Student: Which surface of the target does this minibinder cover?

Tutor: The target is bacterial D-aminoacyl-tRNA deacylase. The binder lies along a strand near its C-terminus and covers the neighbouring hydrophobic side chains and loops.

Student: The target sequence is: MRAVLQRVSSAAVRVEGAVVGSIQQGILAYIGIAQDDTEADVARIVDKIIHVRIFSDEDGRMNRSLCDVQGSVLAVSQFTLYGDARKGRRPSYHQAADEQHARQLFDDLCRELRERGIHTETGIFQAYMQVQSGNDGPVTILLDSSRAF

The 93-residue starting binder is: SDDDNLPELVINVKKGEVVLSGNKGLLPKDKKDKDKLNSFAYAVAFQLALQAGMSPDQAEKAIDKAAKEFRGMTKEEQEKKFEKAEKEVKAEQ

This is the structural model for those sequences.
């Protein structure tokens, strides 16, 4: 499972011009799900989202987690995180999960975040989504639960 | 543990520069690609560089430079470079 996490002061997802999910301070999380991902991969990514120290303390050091700042998560399903264009001009997505598997694990990820007390907003799964964010950095974190690069 | 709480790879883009920190596990193991990122990390860094106003050519050069520097740095050196870049962003806000 791959994730791109962005530290934001705000973020919103629009579908057909309507806001379908929004947060204030927190993490905008793009989630890509692989064919062989399981509940263990969900748990690993959720644990990293919650505990990664990317928010500044009083000294300007990145020593605070999402919970320390009472931040929210805006989660967006993004299968293109498994795009492989290194050997060609057109991306290949052969590692990406099918829609049903991806939807199930994405829903599991959001549920686990909420069960841990994190305010979690989403877009519409695999809809054409327009994402807007307030810059808080920029700080971008890449995660891969398989570490199979 | 504290190691489990560290980002795997952190990307910061500012003033025509790409700065990488975190785990070297996102670098290719193949020696042919020693100066390159894996496809996932490259794609994200390239999009961030374009969003920061770099041309495609500027983005490629900045990423290749950053990947080479990151591969050669210690963890302590990576953290210091990232902290410097973050302070510069805050000073401009």
């Amino acid at each position: 499972m791959r994730a791109v996490l962005q530290r934001v002061s705000s973020a919103a997802v629009r579908v057909e011009g309507a806001v379908v999910g929004s947060i204030q301070q927190g993490i905008l999380a793009y989630i890509g799900i692989a064919q062989d991902d399981t509940e263990a991969d969900v748990a690993r990514i959720v644990d990293k989202i919650i505990h990664v120290r990317i928010f500044s303390d009083e000294d300007g050091r990145m020593n605070r987690s999402l919970c320390d700042v009472q931040g929210s998560v805006l989660a967006v399903s993004q299968f293109t995180l498994y795009g492989d264009a290194r050997k060609g001009r057109r991306p290949s997505y052969h590692q990406a999960a099918d829609e049903q598997h991806a939807r199930q694990l994405f829903d599991d990820l959001c549920r686990e975040l909420r069960e841990r007390g994190i305010h979690t907003e989403t877009g519409i799964f695999q809809a054409y989504m327009q994402v807007q964010s307030g810059n808080d950095g920029p700080v971008t974190i890449l995660l891969d639960s398989s570490r199979a690069f | 543990s504290d190691d489990d709480n560290l980002p795997e790879l952190v990307i910061n883009v500012k003033k025509g520069e790409v700065v990488l920190s975190g785990n070297k596990g996102l670098l290719p193991k193949d020696k042919k690609d020693k100066d390159k990122l894996n496809s996932f990390a490259y794609a994200v860094a390239f999009q961030l560089a374009l969003q920061a106003g770099m041309s495609p050519d500027q983005a490629e050069k900045a990423i290749d430079k950053a990947a080479k520097e990151f591969r050669g740095m210690t963890k302590e050196e990576q953290e210091k470079k990232f902290e410097k870049a973050e302070k510069e962003v805050k000073a401009e806000q």

How should I read the outcomes?

Tutor: All structures and binding effects here are predicted by computation, not measured. Each step is compared with the working design, the best so far, and only improvements carry forward.

Student: What does changing binder leucine 9 to methionine do?

Tutor: Computed binding holds level. Met9 keeps the strand's backbone hydrogen bond to target Leu142 but loses the side-chain packing there, while binder Val10 picks up target Ile141.

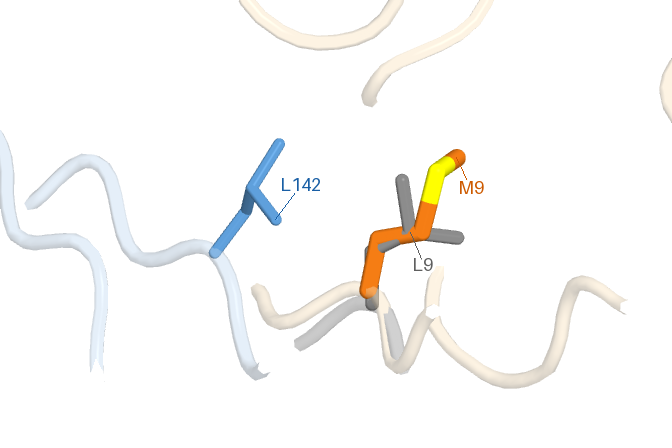
Leucine 9 to methionine beside target Leu142, with the old side chain gray, the new one orange and the target blue. Dashes in these pictures mark polar contacts in a single prediction; only those that persist from model to model count as bonds in the text.

Student: And leucine 37 to phenylalanine?

Tutor: The score is about the same. Neither side chain at this loop position has a lasting contact with the target.

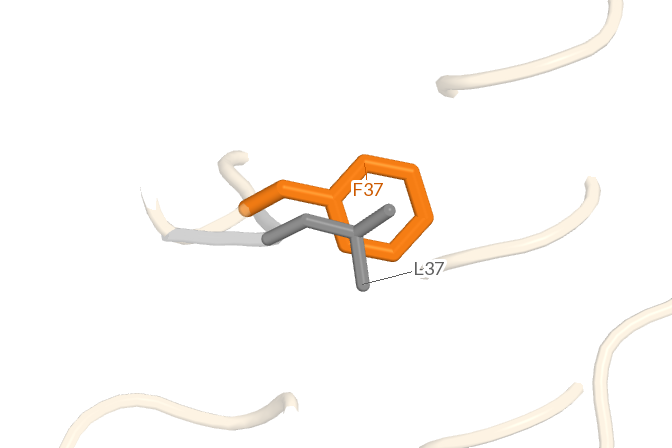
Leucine 37 to phenylalanine, with no target residue close enough to draw.

Student: What about serine 39 to lysine, in the first helix?

Tutor: Computed binding hardly moves. Ser39 rests against target Arg86, whereas Lys39 finds no steady partner. Binder Val10 again meets target Ile141.

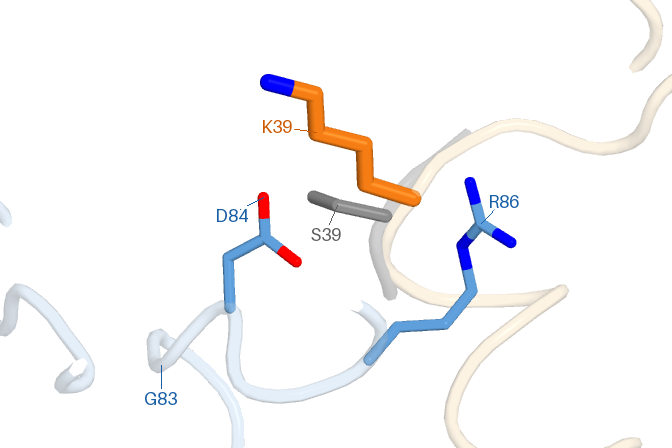
Serine 39 to lysine near target Gly83, Asp84 and Arg86.

Student: Phenylalanine 82 to alanine, in the third helix?

Tutor: It ties by the score. The ring lies against target Met62 and Val139, while alanine only grazes Met62, so that packing seems dispensable here.

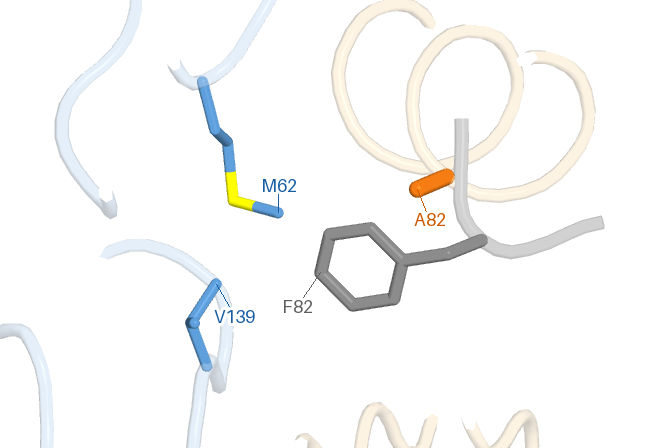
Phenylalanine 82 to alanine beside target Met62 and Val139.

Student: Phenylalanine 40 to aspartate, together with leucine 48 to glutamine?

Tutor: Computed binding goes down sharply, and the binder has no reliable placement. In the working design, Phe40 nestles among target Arg2, Val4, Leu81, Leu142 and Phe149, and binder Leu48 meets target Thr140. Burying charged or polar groups there is probably costly, but the two effects cannot be separated.

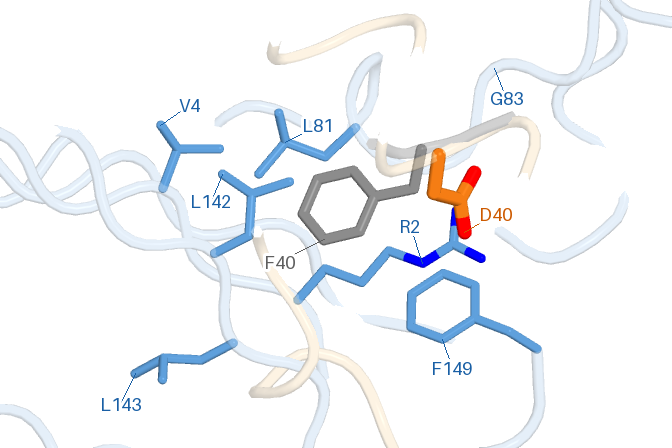
Phenylalanine 40 to aspartate, laid onto the earlier design's pose, among target Arg2, Val4, Leu81, Leu142 and Phe149.

Student: How does serine 39 to tyrosine fare?

Tutor: About equally by the score. Contact with target Arg86 disappears, and gains elsewhere, including a backbone hydrogen bond from binder Pro7 to target Asp144, bring no net benefit.

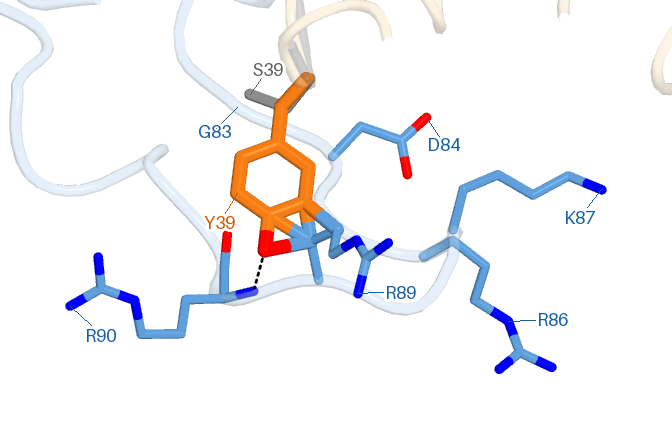
Serine 39 to tyrosine near target Asp84, Arg86 and Arg89.

Student: Asparagine 5 to isoleucine?

Tutor: Computed binding stays much the same. Asn5 has no regular partner, while Ile5 hydrogen-bonds to target Arg147. That bond uses the backbone, so it says little for a hydrophobic side chain.

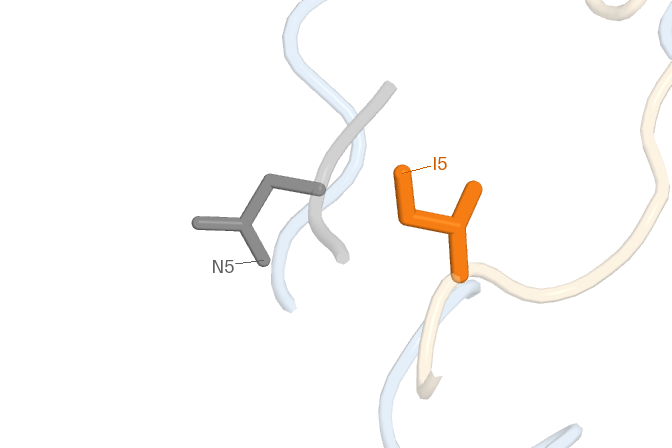
Asparagine 5 to isoleucine, with the old binder laid onto the new pose and no target residue near enough to draw.

Student: Proline 28 to valine with aspartate 33 to proline?

Tutor: The pair is neutral by the score. Prolines can alter loop flexibility, but neither position engages the target before or after.

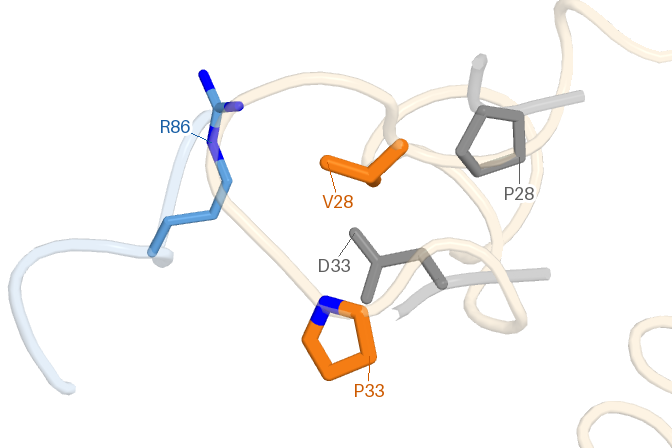
Proline 28 to valine and aspartate 33 to proline, with target Arg86.

Student: Aspartate 3 to glutamine with phenylalanine 40 to glutamine?

Tutor: That is far inferior by the score, and the pose becomes uncertain. Asp3 only brushes target Lys48, so losing the well-packed Phe40 ring is the likelier cause.

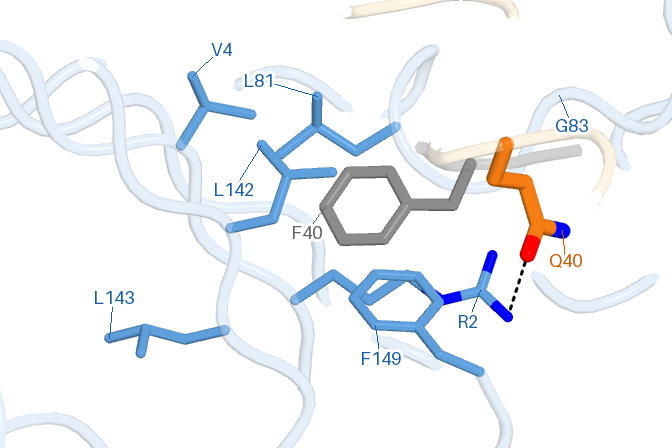
Phenylalanine 40 to glutamine among target Arg2, Val4, Leu81 and Leu142.

Student: Suppose phenylalanine 40 to glutamine comes with aspartate 2 to glutamate instead?

Tutor: Computed binding goes down, again without a dependable pose. Asp2 has no steady contact to lose. All three variants lacking Phe40 suffer, suggesting that this patch needs a hydrophobic group, although none changes it alone.

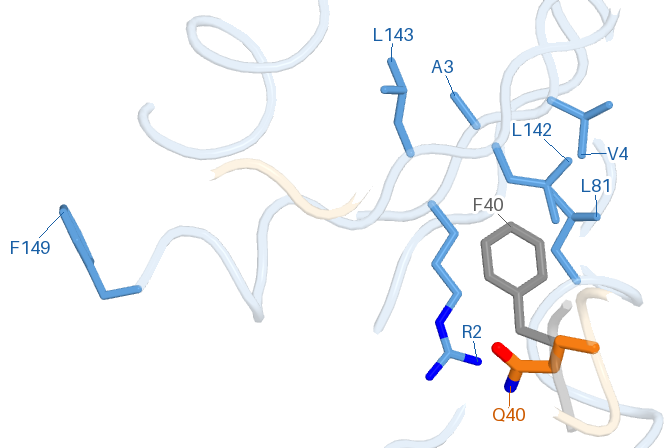
Phenylalanine 40 to glutamine beside target Ala3, Val4, Leu81 and Leu142.

Student: Lysine 90 to glycine?

Tutor: The score is essentially unchanged. The hydrogen bond to target Ser56 goes, while binder Glu8 gains packing against target Ile141. That bond appears optional.

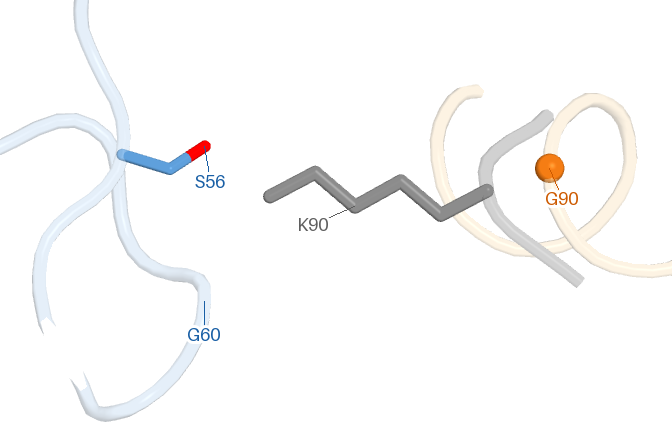
Lysine 90 to glycine near target Ser56 and Gly60.

Student: Leucine 26 to phenylalanine?

Tutor: Computed binding goes up, and Phe26 enters the working design. Leucine in this loop touches target Phe149, whereas the ring lies against target Leu142, Leu143 and Asp144. Binder Leu6 also gains target Leu143 and Asp144, and binder Pro7 bonds to the Asp144 backbone, though Phe40 loses target Phe149. The broader ring plausibly fits the end of the target strand better.

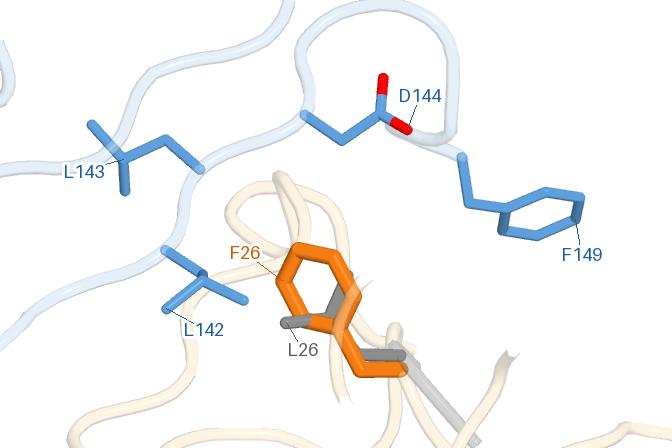
Leucine 26 to phenylalanine beside target Leu142, Leu143, Asp144 and Phe149.

Student: Proline 7 to glycine with leucine 48 to serine?

Tutor: This pair is inferior by the score. Gly7 keeps the backbone bond but loses proline's packing against target Asp144 and Arg147, and Ser48 scarcely reaches target Thr140. Binder Phe26 also shifts off target Leu143 and Asp144. Either smaller side chain could be responsible.

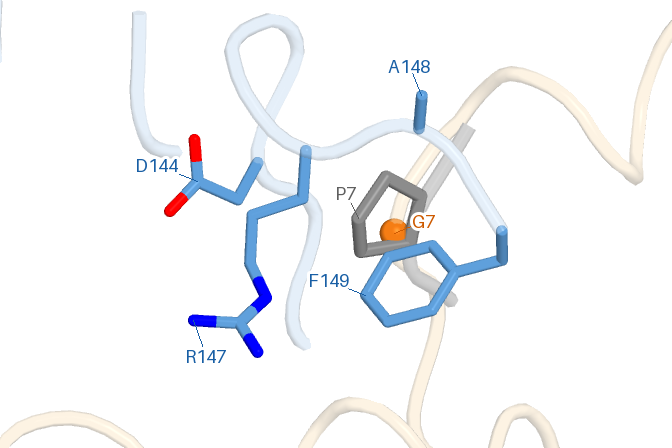
Proline 7 to glycine near target Asp144, Arg147 and Phe149.

Student: Asparagine 12 to leucine, in the first strand?

Tutor: The replacement is superior by the score and is kept. Asparagine skims target Pro138 and Val139, and leucine skims only Pro138, so local contacts do not explain it. Elsewhere, binder Leu6 gains target Ile45, binder Leu9 settles against target Leu142, and binder Pro7 trades target Asp144 for Phe149.

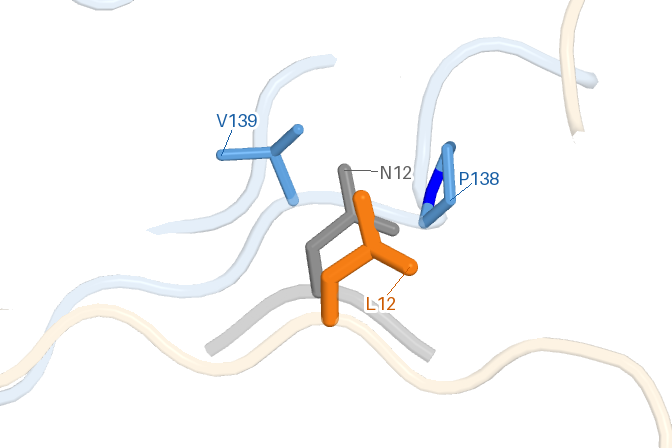
Asparagine 12 to leucine beside target Pro138 and Val139.

Student: Aspartate 33 to tyrosine?

Tutor: Computed binding shows no real change. Like aspartate, the ring makes no persistent target contact from this loop.

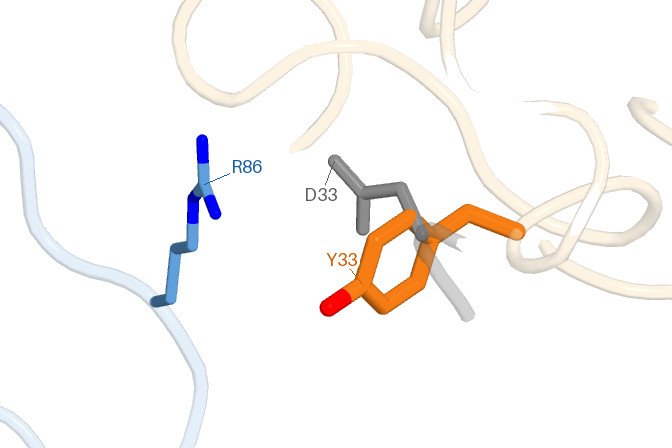
Aspartate 33 to tyrosine, with target Arg86.

Student: Asparagine 23 to arginine?

Tutor: By the score, it is inferior. Asn23 lightly touches target Phe149, Arg23 has no stable partner, and binder Phe82 loses target Val139. These small changes leave the cause unclear.

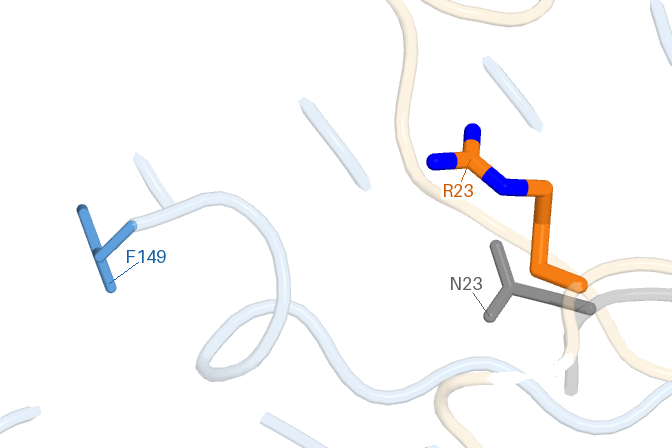
Asparagine 23 to arginine near target Phe149.

Student: Valine 10 to alanine with valine 89 to alanine?

Tutor: Computed binding goes up, so both join the working design. Val10 presses on target Ile141 and Val89 on target Pro138, whereas the alanines make only glancing contacts. Binder Lys90 gains a salt bridge to target Asp136, while Leu9 loses its packing against target Leu142. Smaller side chains may let the binder settle differently, but neither replacement can be credited alone.

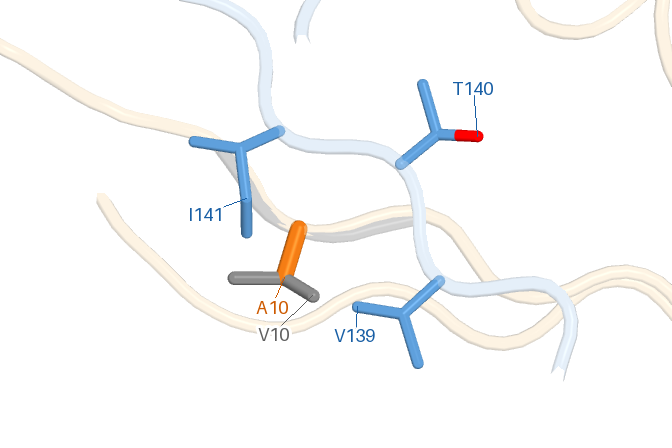
Valine 10 to alanine beside target Val139, Thr140 and Ile141.

Student: Asparagine 5 to glycine with glutamate 86 to aspartate?

Tutor: The score stays about level. Gly5 loses a backbone hydrogen bond to target Arg44. The shorter Asp86 gives up target Met62 but retains the salt bridge to target Arg7.

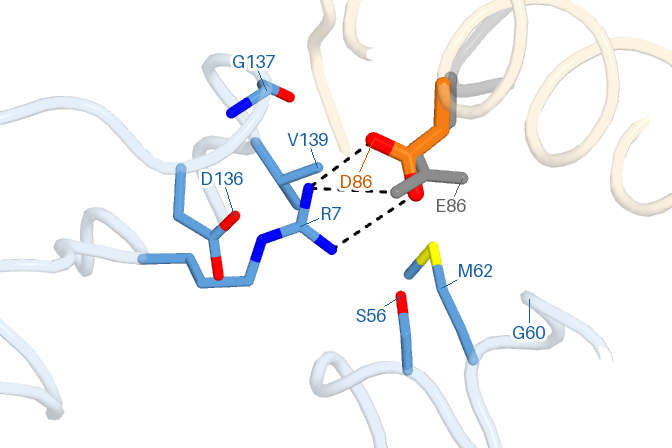
Glutamate 86 to aspartate near target Arg7 and Met62.

Student: Which design is best overall?

Tutor: The one carrying Phe26, Leu12, Ala10 and Ala89. It is far superior to the start by the score, with a confidently predicted interface. Its sequence is: SDDDNLPELAILVKKGEVVLSGNKGFLPKDKKDKDKLNSFAYAVAFQLALQAGMSPDQAEKAIDKAAKEFRGMTKEEQEKKFEKAEKEAKAEQ

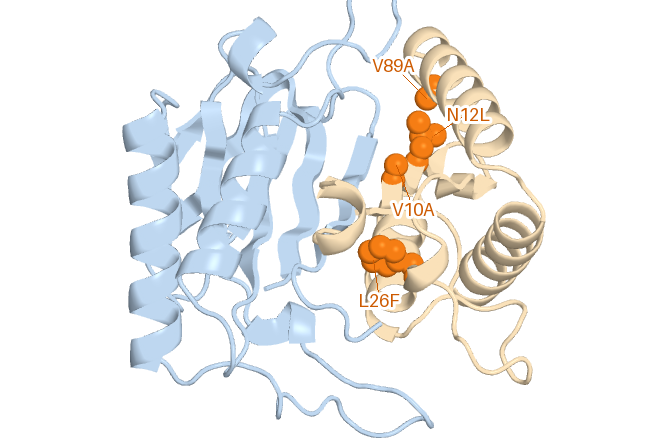
The whole final complex, with the target pale blue, the binder pale orange and side chains that differ from the start as orange spheres.

Student: What does this target want from a binder?

Tutor: The predictions favor a strand whose Leu9 and Ile11 backbones pair with target Leu142 and Thr140, with hydrophobic side chains alongside. Binder Phe40 and Val44 cover target Val4 and Leu142, an aromatic Phe26 meets target Leu142 and Phe149, and binder Leu48 rests on target Thr140. Binder Leu6 and Pro7 extend this packing.

They also favor leucine at binder position 12 and alanines at 10 and 89 together. Around the edge, binder Asp2 and Glu8 pair with target Lys48, Glu83 with target Arg61, Glu86 with target Arg7, and Lys90 with target Asp136, though none of these bridges is shown to be essential.

Binder positions 5, 33, 37, 39 and 82 tolerate the replacements tried. The predictions disfavor arginine at 23, shrinking Pro7 and Leu48 together and, above all, variants with a polar or charged residue in place of Phe40.